Antibody variants against YfbM

The target is the YfbM protein from Betaproteobacteria.

Target sequence: MSMIGNFLAVPQEELSALFDTPENIGSTLYEKHSDNVVDLDKAWHAIHFVLTGEQYGGAPPLANAVFGEAPIGEEDVGYGPALGTQAESVKQIAEAICAIEENDFRKRIDIPALSEAEIYPSIWDEGPEAADYITDYFKELQSFYKDAAQNNMAVITFIN

Starting antibody Fv, with heavy (H:) and light (L:) chains each numbered sequentially: VH: QVQLVQSGAEVKKPGSSVKVSCKASGYDFTKYNMHWVRQAPGQGLEWIGVILIAVGMTAYNQKFKGRATITADKSTSTAYMELSSLRSEDTAVYYCARQGTYTGGPPGALDVWGQGTLVTVSS VL: QIQLTQSPSSLSASVGDRVTITCSASSSVKYMYWYQQKPGKAPKAWIYKTSNLASGVPSRFSGSGSGTDYTLTISSLQPEDFATYYCQQNSDGIFTFGGGTKVEIK

Predicted complex (target, then binder):
């Protein structure tokens, strides 16, 4: 079973329109903006856990980096609805996530803790490359949020 | 005290839908995953799916994908499971169950269960 | 999807007997969970993460195993232990249950 974490920057007004007319979410993600989606592969859950210390919760702004702030309707776009984050919140997330140096993030990775917390996928203890894999995708997430914040963009997150 | 209280028994005709509610009290509803499990008369436990309430993410047993819909209303601390296109083999007791975490309950286990809701599908 | 096969499907035992229930997974799982269910009642969490007893579970119960093979053992069966026991795994957030083992008084 494969769950891929996906991130898409959109103008704030487009996110607002999607909250008003959420039936458009599928065409937005899979047609209109499909070439602009950034994927973090299977690293999304581990990144969330390292940032927050929790399996699914945590304190904003970091808790909203992977899972967003609010669901966009109820339509299933893979593994549940897509989630949206307002442009103002994206700036707060970018500030928090970009303040974490790569080496400091890497030092936070606790492979036994990931396995004990049952963090998806259940392969974190299978080799020495897990920390590199998680860190590499964390850097992509940092770049994504930095660019989104600089362009005053909102963010849509979804798992498929 | 931690408690899950489910809606009452239902009698349904084949082809219809049922929506079962599960109201949580005594804990922070958003910090725990909510599962749905059914048990046909004289049979074992069968997992339907889960909602990760904090984030709204869902996952389903493939057997029920396309027929089952799990939702939650944070403002009322209530989870719902709707099953459509009912058949006689859907006759079962339907349970909601909270998944324990490191900080609350046995981690990973379904630690608090609702009382169950009997759904009977008969022609 | 990972399938769990419990063995035996039922057993009859006397008070004081040692009872062992097995649960075999179709592929490797990290942890096994066990539930006790009495007729007309919701299941109760009994053993979590393979070997940890839930609150209030008597020390005569134990869980063990790894990979694909897991067991629940009752060292000296008591009258209140007559129930159905289910194993369960949750790899990658997808739950499956074993078929159950009914423990009956002989």
């Amino acid at each position: 079973m494969s769950m891929i974490g996906n991130f898409l920057a959109v103008p704030q007004e487009e996110l607002s329109a999607l909250f008003d007319t959420p039936e458009n979410i599928g065409s937005t993600l899979y047609e209109k903006h499909s070439d602009n989606v950034v994927d973090l592969d299977k690293a999304w859950h581990a990144i969330h856990f390292v940032l927050t210390g929790e399996q699914y919760g945590g304190a904003p702004p970091l808790a909203n980096a992977v899972f967003g702030e609010a669901p966009i309707g109820e339509e299933d776009v893979g593994y549940g609805p897509a989630l949206g984050t307002q442009a103002e919140s994206v700036k707060q997330i970018a500030e928090a996530i970009c303040a974490i140096e790569e080496n400091d993030f890497r030092k936070r990775i606790d492979i036994p803790a990931l396995s004990e917390a049952e963090i998806y996928p259940s392969i974190w203890d299978e080799g020495p490359e897990a920390a590199d894999y998680i860190t590499d995708y964390f850097k992509e997430l940092q770049s994504f949020y930095k660019d989104a914040a600089q362009n005053n963009m909102a963010v849509i997150t979804f798992i498929n | 005290q931690v408690q899950l209280v489910q809606s009452g028994a239902e009698v349904k005709k084949p082809g219809s839908s049922v929506k079962v509610s599960c109201k949580a009290s005594g804990y922070d509803f958003t910090k725990y995953n909510m599962h749905w499990v059914r048990q046909a008369p004289g049979q074992g436990l069968e997992w339907i799916g889960v909602i990760l309430i904090a984030v709204g993410m869902t996952a389903y047993n493939q057997k029920f994908k396309g027929r089952a819909t799990i939702t939650a209303d944070k403002s009322t601390s209530t989870a719902y499971m709707e099953l459509s296109s009912l058949r006689s083999e859907d006759t079962a007791v339907y349970y909601c169950a909270r998944q324990g975490t490191y900080t609350g309950g046995p981690p990973g286990a379904l630690d608090v269960w609702g009382q169950g809701t009997l759904v009977t599908v008969s022609s | 999807q990972i399938q769990l096969t419990q063995s035996p499907s039922s057993l009859s035992a006397s008070v004081g007997d040692r009872v062992t229930i097995t649960c075999s997974a179709s592929s490797s799982v990290k942890y096994m969970y066990w539930y006790q269910q009495k007729p007309g009642k919701a299941p109760k969490a009994w053993i979590y993460k393979t070997s940890n007893l839930a609150s209030g579970v008597p020390s005569r119960f134990s869980g063990s195993g790894s990979g694909t093979d897991y067991t629940l053992t009752i060292s000296s069966l008591q009258p209140e232990d007559f129930a159905t026991y289910y194993c369960q795994q949750n790899s990658d957030g997808i739950f499956t249950f074993g078929g159950g083992t009914k423990v009956e008084i002989k």

All structures and binding effects described here come from computational prediction, and none has been measured.

1. Q: The starting design has no reliably modelled binding position, so L:Gly93 in CDR-L3 has no contacts to go by. What does L:G93M do?
A: The edit is predicted to be very helpful, and this variant becomes the parent sequence. L:Met93 rests against target Met3 and Tyr56. A hydrophobic side chain probably gives the loop a foothold on these residues that glycine cannot supply.

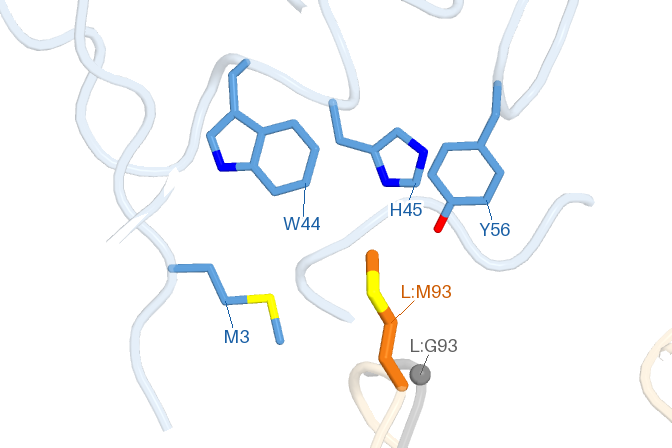
L:G93M is shown near target Met3, Trp44, His45 and Tyr56, with the old residue in gray, the new one in orange and the target residues in blue. The close-ups each come from a single predicted structure, whose polar contacts are dashed; the text follows the consensus of the predictions, so the two can differ.

2. Q: Next door, L:Asp92 lies against target Tyr120 and hydrogen-bonds to both the backbone and side chain of target Ser122. How does L:D92S fare?
A: It is computed to be strongly unfavorable, so aspartate stays. The antibody can no longer be placed on the target with confidence. Serine is polar too, but it may lack the reach or charge needed to hold target Ser122.

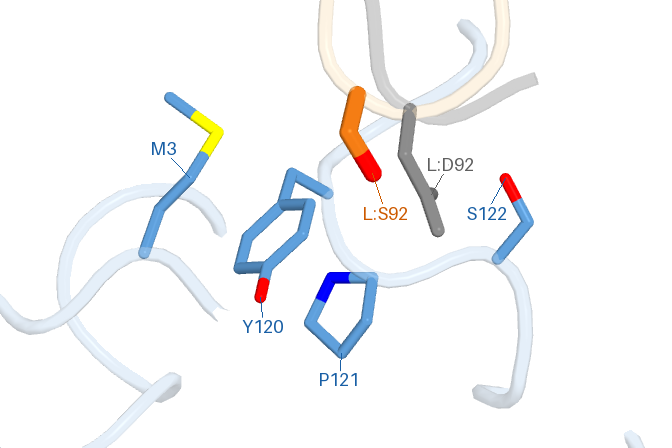
L:D92S is shown with target Met3, Tyr120, Pro121 and Ser122.

3. Q: H:Val55 in CDR-H2 touches target Tyr56 and Phe67. What comes of adding one carbon through H:V55I?
A: The edit is predicted to be harmless but brings no gain, and the parent sequence keeps valine. Isoleucine meets the same aromatic rings, which suggests that valine already covers the useful surface.

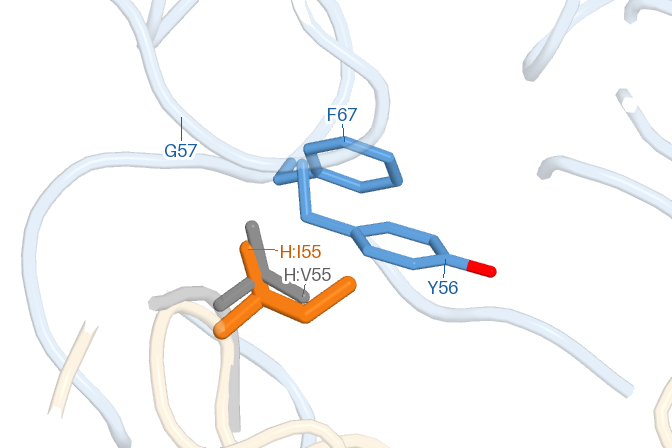
H:V55I appears beside target Tyr56, Gly57 and Phe67.

4. Q: H:Thr58 in CDR-H2 shares a backbone-to-backbone hydrogen bond with target Tyr79 and also bonds to the backbone of target Gly80. What happens when H:T58I removes its hydroxyl?
A: The computed effect is neutral, and the edit is not kept. The bond to target Tyr79 survives, while nonpolar contact replaces the bond to Gly80. The main-chain pairing, which either residue can provide, may be what matters here.

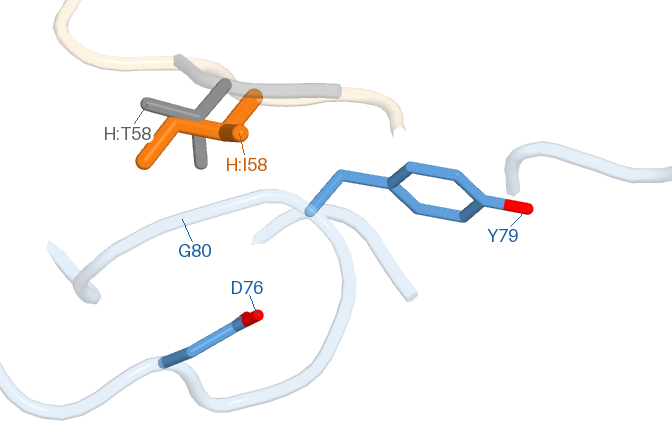
H:T58I is drawn with target Asp76, Tyr79 and Gly80.

5. Q: L:Met93 contacts target Met3 and Tyr56. What is the effect of L:M93I, which brings a shorter, branched side chain?
A: This is computed to be favorable and enters the parent sequence. L:Ile93 keeps the contact with target Met3 and gives up Tyr56, which H:Asn33 in CDR-H1 now touches. The less flexible isoleucine may fit more neatly and let the heavy chain settle against the tyrosine.

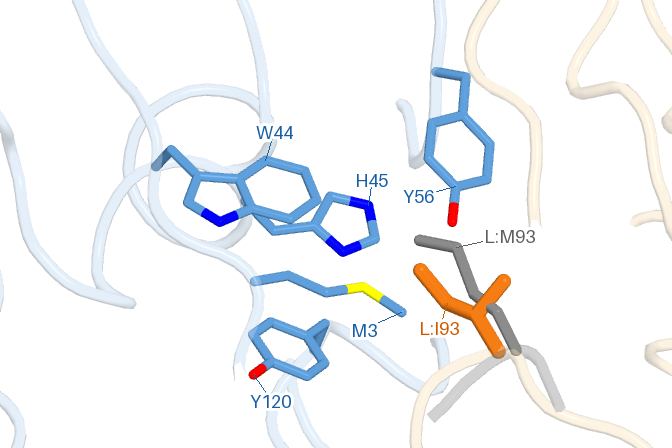
L:M93I is shown among target Met3, Trp44, His45, Tyr56 and Tyr120.

6. Q: H:Met57 in CDR-H2 nestles among target Met3, Trp44, Tyr79 and Ile159. How does the same exchange, H:M57I, turn out here?
A: It is predicted to be very harmful, and methionine remains. Isoleucine still touches target Trp44 and Ile159 and picks up Phe67, but loses Met3 and Tyr79. This hydrophobic cluster seems to need a long, flexible chain, so an exchange that suits one site need not suit another.

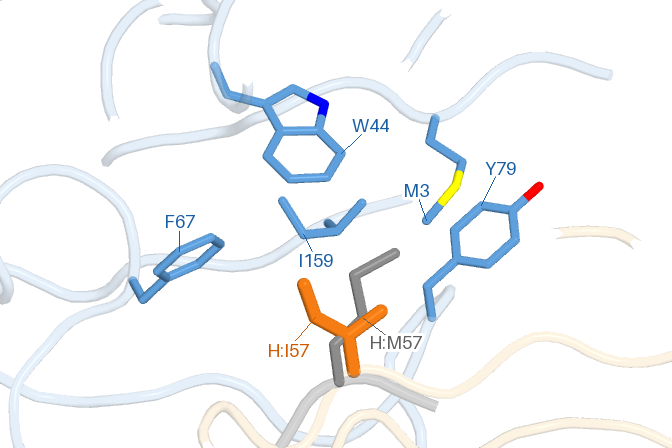
H:M57I is shown among target Met3, Trp44, Phe67, Tyr79 and Ile159.

7. Q: L:Asp92 now leans on target Tyr120 and Pro121 while hydrogen-bonding to Ser122. What follows from L:D92E, which keeps the charge and adds length?
A: The variant is computed to be highly unfavorable and is dropped. Glutamate retains the target Ser122 bonds and the Tyr120 contact, but leaves Pro121, and L:Asn90 loses its hydrogen bond to target Glu118. Making room for the extra carbon probably shifts the loop at a neighbor's expense.

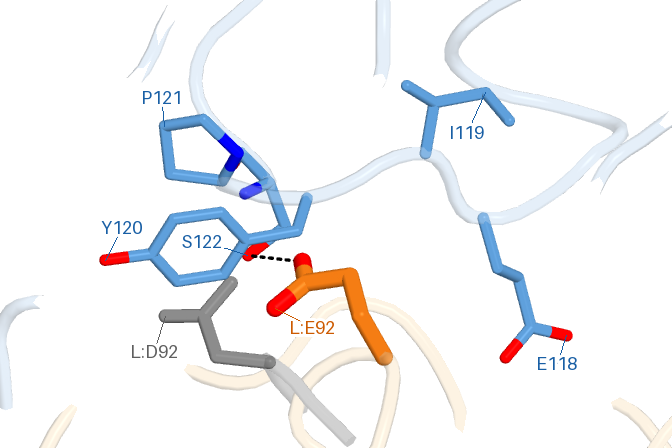
L:D92E appears alongside target Glu118 through Ser122.

8. Q: H:Leu52 in CDR-H2 sits against target Tyr56. What does trimming it to a methyl group with H:L52A do?
A: The trim is predicted to be helpful and is carried forward in the parent sequence. Alanine still touches target Tyr56, and H:Met57 now reaches that ring as well. Leucine may have been crowding the tyrosine and keeping it from the rest of the loop.

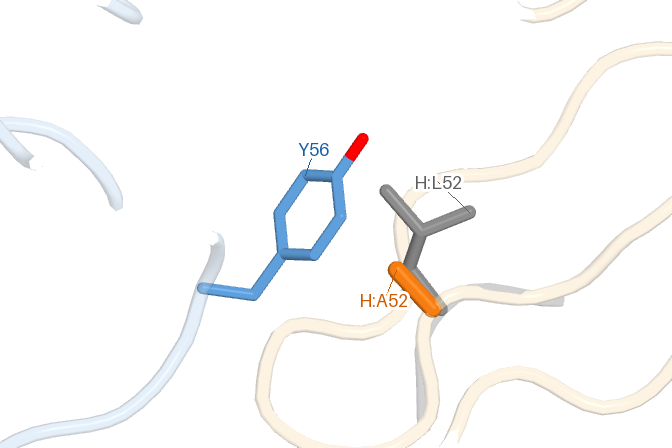
H:L52A is drawn next to target Tyr56.

9. Q: L:D92H puts an imidazole ring where aspartate contacts target Tyr120 and Pro121 and bonds to Ser122. How does it compare?
A: Histidine is predicted to be very harmful, leaving the parent sequence as it is. It lies against target Met1, Tyr120 and Pro121 but makes no hydrogen bond to Ser122. The added surface contact apparently cannot make up for those bonds.

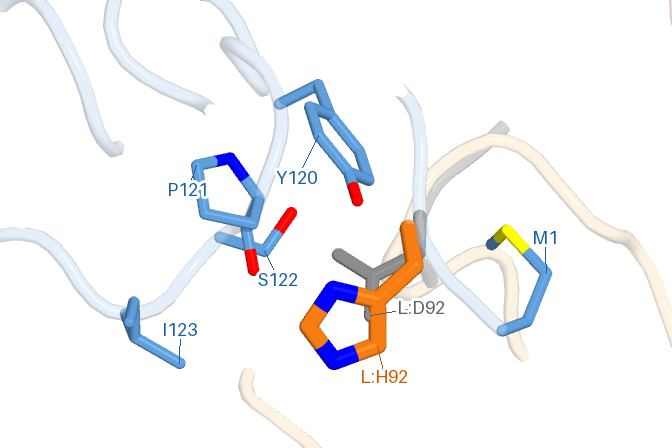
L:D92H is shown with target Met1 and Tyr120 through Ile123.

10. Q: In the current parent sequence, L:Ile93 touches target Met3 and Tyr120. What happens with the aromatic edit L:I93F?
A: It is computed to be unfavorable, so isoleucine is retained. Phenylalanine keeps target Met3 but contacts Tyr56 in place of Tyr120. A broad, rigid ring probably fits the space between these residues less well than a compact aliphatic group.

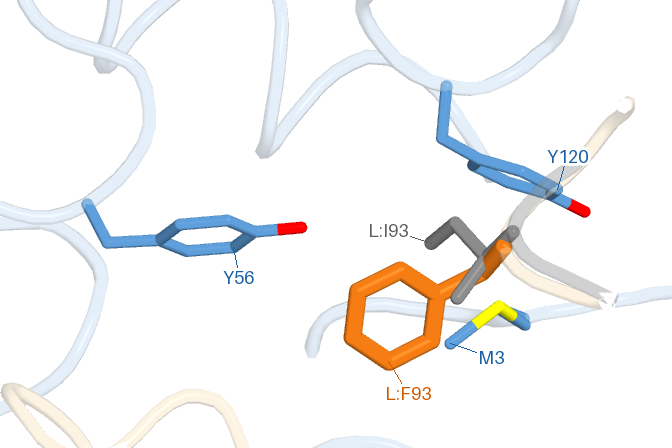
L:I93F appears with target Met3, Tyr56 and Tyr120.

11. Q: H:Lys31 in CDR-H1 forms a salt bridge with target Glu54. Does removing its charge through H:K31Y change the prediction?
A: Hardly: the edit is predicted to be harmless, though with no advantage it is not adopted. Tyrosine only grazes target Glu54. The salt bridge may be worth little, as is common when water competes for both charges.

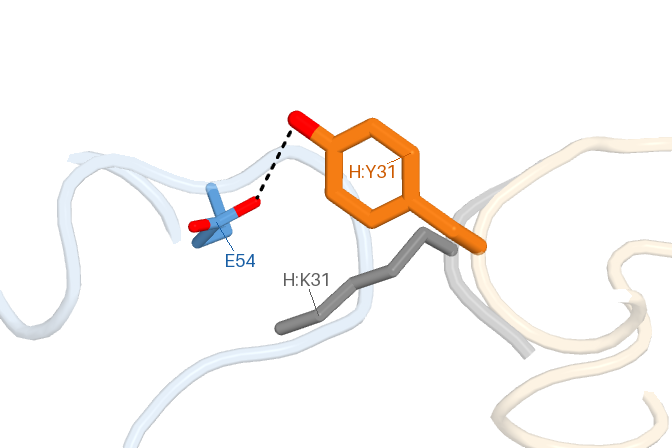
H:K31Y is drawn beside target Glu54.

12. Q: L:Lys49 in CDR-L2 lies along target Glu116, pairing with its charge and hydrogen-bonding to its backbone. What does L:K49H bring?
A: The result is computed to be neutral, and lysine stays. Histidine gives up target Glu116 and hydrogen-bonds to target Glu118 instead. With neighboring acids on offer, one polar interaction may stand in for another.

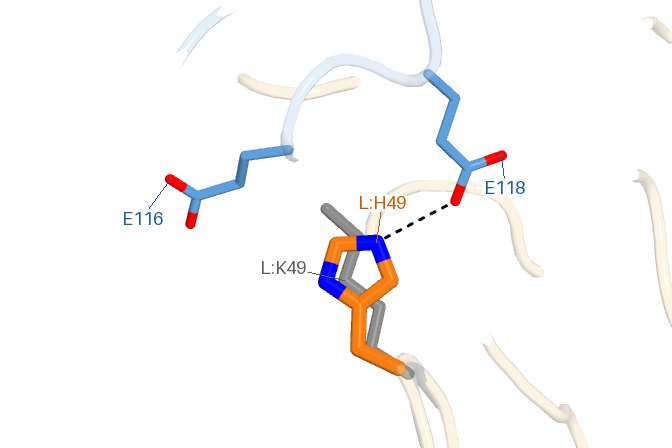
L:K49H is shown with target Glu116 and Glu118.

13. Q: H:Tyr102 in CDR-H3 rests on target Glu116. How much does its hydroxyl, removed by H:Y102F, matter?
A: Losing it is predicted to be harmless but no improvement, so the parent sequence is unchanged. Phenylalanine contacts the adjacent target Ala117 instead. The ring seems to find comparable support with or without the hydroxyl.

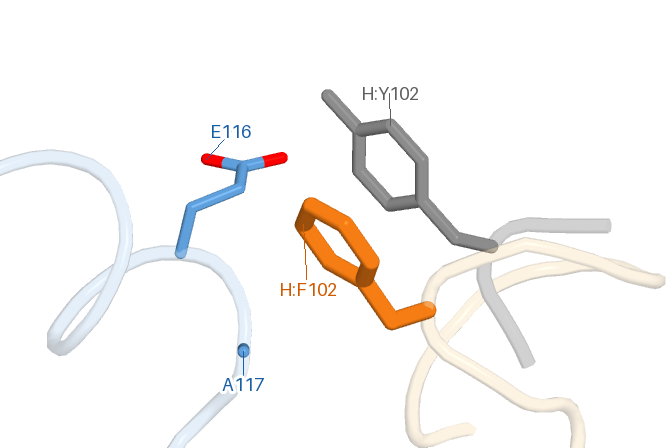
H:Y102F appears near target Glu116 and Ala117.

14. Q: L:Tyr33 in CDR-L1 hydrogen-bonds to target Glu118. What if L:Y33R offers that acid a positive charge?
A: The variant is computed to be about level with the parent sequence and is not taken up. Arginine forms a salt bridge with target Glu118, and H:Tyr102 gains a contact with target Phe49 and a hydrogen bond to the backbone of target Gly53. However, L:Tyr31 no longer rests on target Glu118, so the gains and losses may cancel.

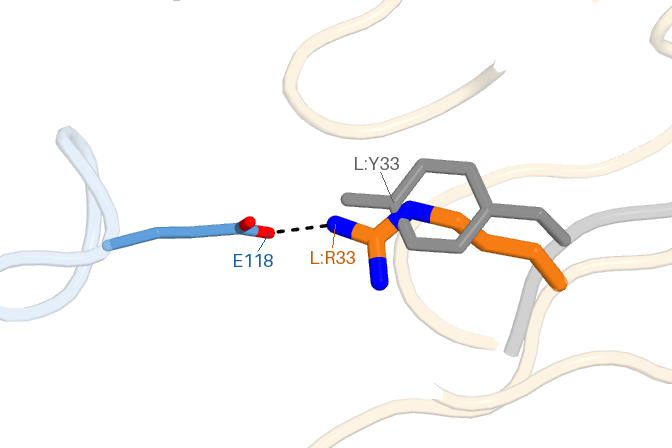
L:Y33R is drawn with target Glu118.

15. Q: L:D92T places a branched, hydroxyl-bearing residue where aspartate engages target Tyr120, Pro121 and Ser122. What is the outcome?
A: Threonine is computed to be strongly unfavorable and is set aside. It only brushes target Met1, Tyr120 and Ser122. The backbone of L:Ser91 picks up a hydrogen bond to target Ser122, but this appears a poor substitute for the grip of the carboxylate.

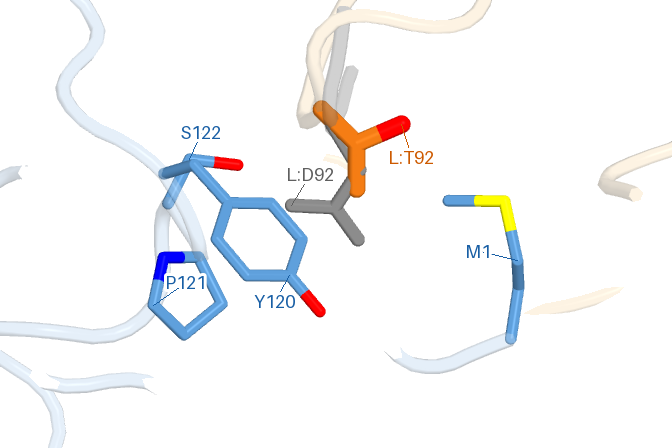
L:D92T is shown near target Met1, Tyr120, Pro121 and Ser122.

16. Q: L:I93W swaps the isoleucine touching target Met3 and Tyr120 for an indole, which can both pack and donate a hydrogen bond. How does this variant do?
A: The edit is predicted to be very harmful, and isoleucine stays. Tryptophan contacts target Met3 and Tyr56 and hydrogen-bonds to the latter, but H:Met57 loses touch with both. The large ring likely wins its contacts by displacing a more valuable partner on the other chain.

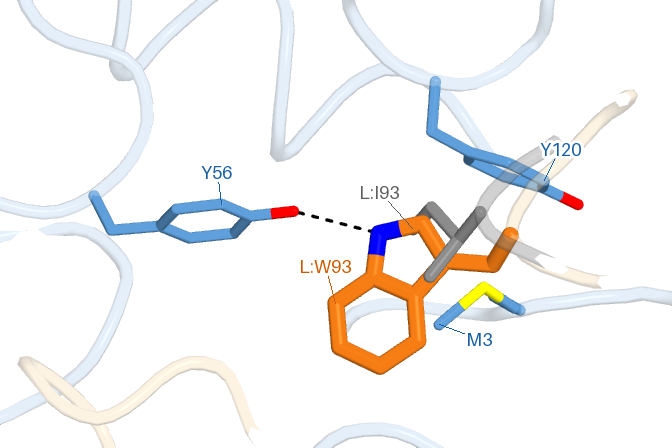
L:I93W is drawn among target Met3, Tyr56 and Tyr120.

17. Q: Leucine resembles aspartate in shape but is nonpolar. What does L:D92L do at the position that touches target Tyr120 and Pro121 and bonds to Ser122?
A: It is computed to be highly unfavorable and is not kept. Leucine preserves the contacts with target Tyr120 and Pro121, but the Ser122 bonds disappear. Taken with the other edits here, this suggests that the site needs a carboxylate at just the reach of aspartate.

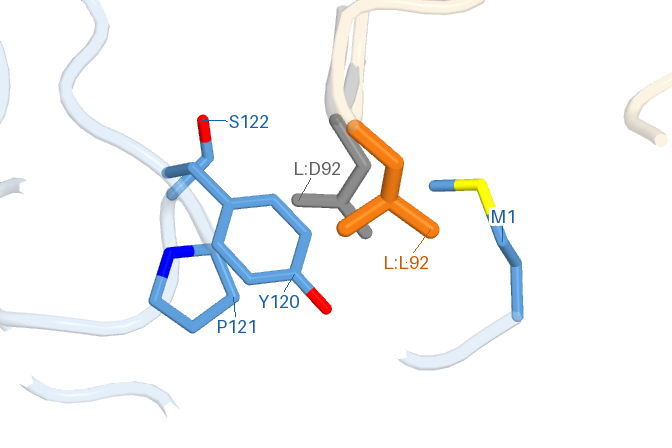
L:D92L appears with target Met1, Tyr120, Pro121 and Ser122.

The best design overall is variant 8, which differs from the start by L:G93I and H:L52A. It is predicted to bind far better than the starting design, with a confidently modelled interface.

Final sequence: VH: QVQLVQSGAEVKKPGSSVKVSCKASGYDFTKYNMHWVRQAPGQGLEWIGVIAIAVGMTAYNQKFKGRATITADKSTSTAYMELSSLRSEDTAVYYCARQGTYTGGPPGALDVWGQGTLVTVSS VL: QIQLTQSPSSLSASVGDRVTITCSASSSVKYMYWYQQKPGKAPKAWIYKTSNLASGVPSRFSGSGSGTDYTLTISSLQPEDFATYYCQQNSDIIFTFGGGTKVEIK

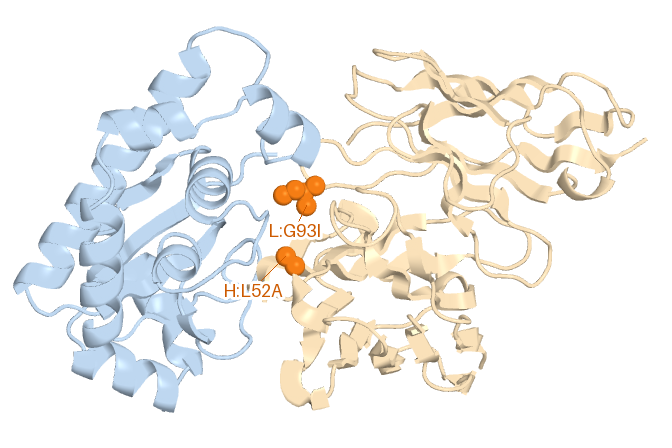
The whole final complex is shown with the target in pale blue, the antibody in pale orange and the side chains that differ from the start as orange spheres.

Against this target, the predictions favor an interface carried by CDR-L3 and CDR-H2. They call for L:Asp92, which hydrogen-bonds to target Ser122 while lying against Tyr120 and Pro121. Serine, threonine, histidine, leucine and even glutamate are all computed to be much poorer there. Beside it, they prefer a compact hydrophobic residue facing target Met3, with L:Ile93 ahead of methionine. Glycine and bulky aromatics, especially tryptophan, are best avoided at that position.

On the heavy chain, the predictions favor the long, unbranched H:Met57, which spans target Met3, Trp44, Tyr56, Tyr79 and Ile159, over a branched isoleucine. They also favor the small H:Ala52 against target Tyr56, where it seems to leave room for its neighbors.

H:Lys31, H:Val55, H:Thr58, H:Tyr102, L:Tyr33 and L:Lys49 each tolerate the one replacement tried, without predicted benefit, even when it creates a salt bridge. What the predictions reward is aspartate held at target Ser122 and hydrophobic side chains sized to share target Met3 and Tyr56 without crowding one another.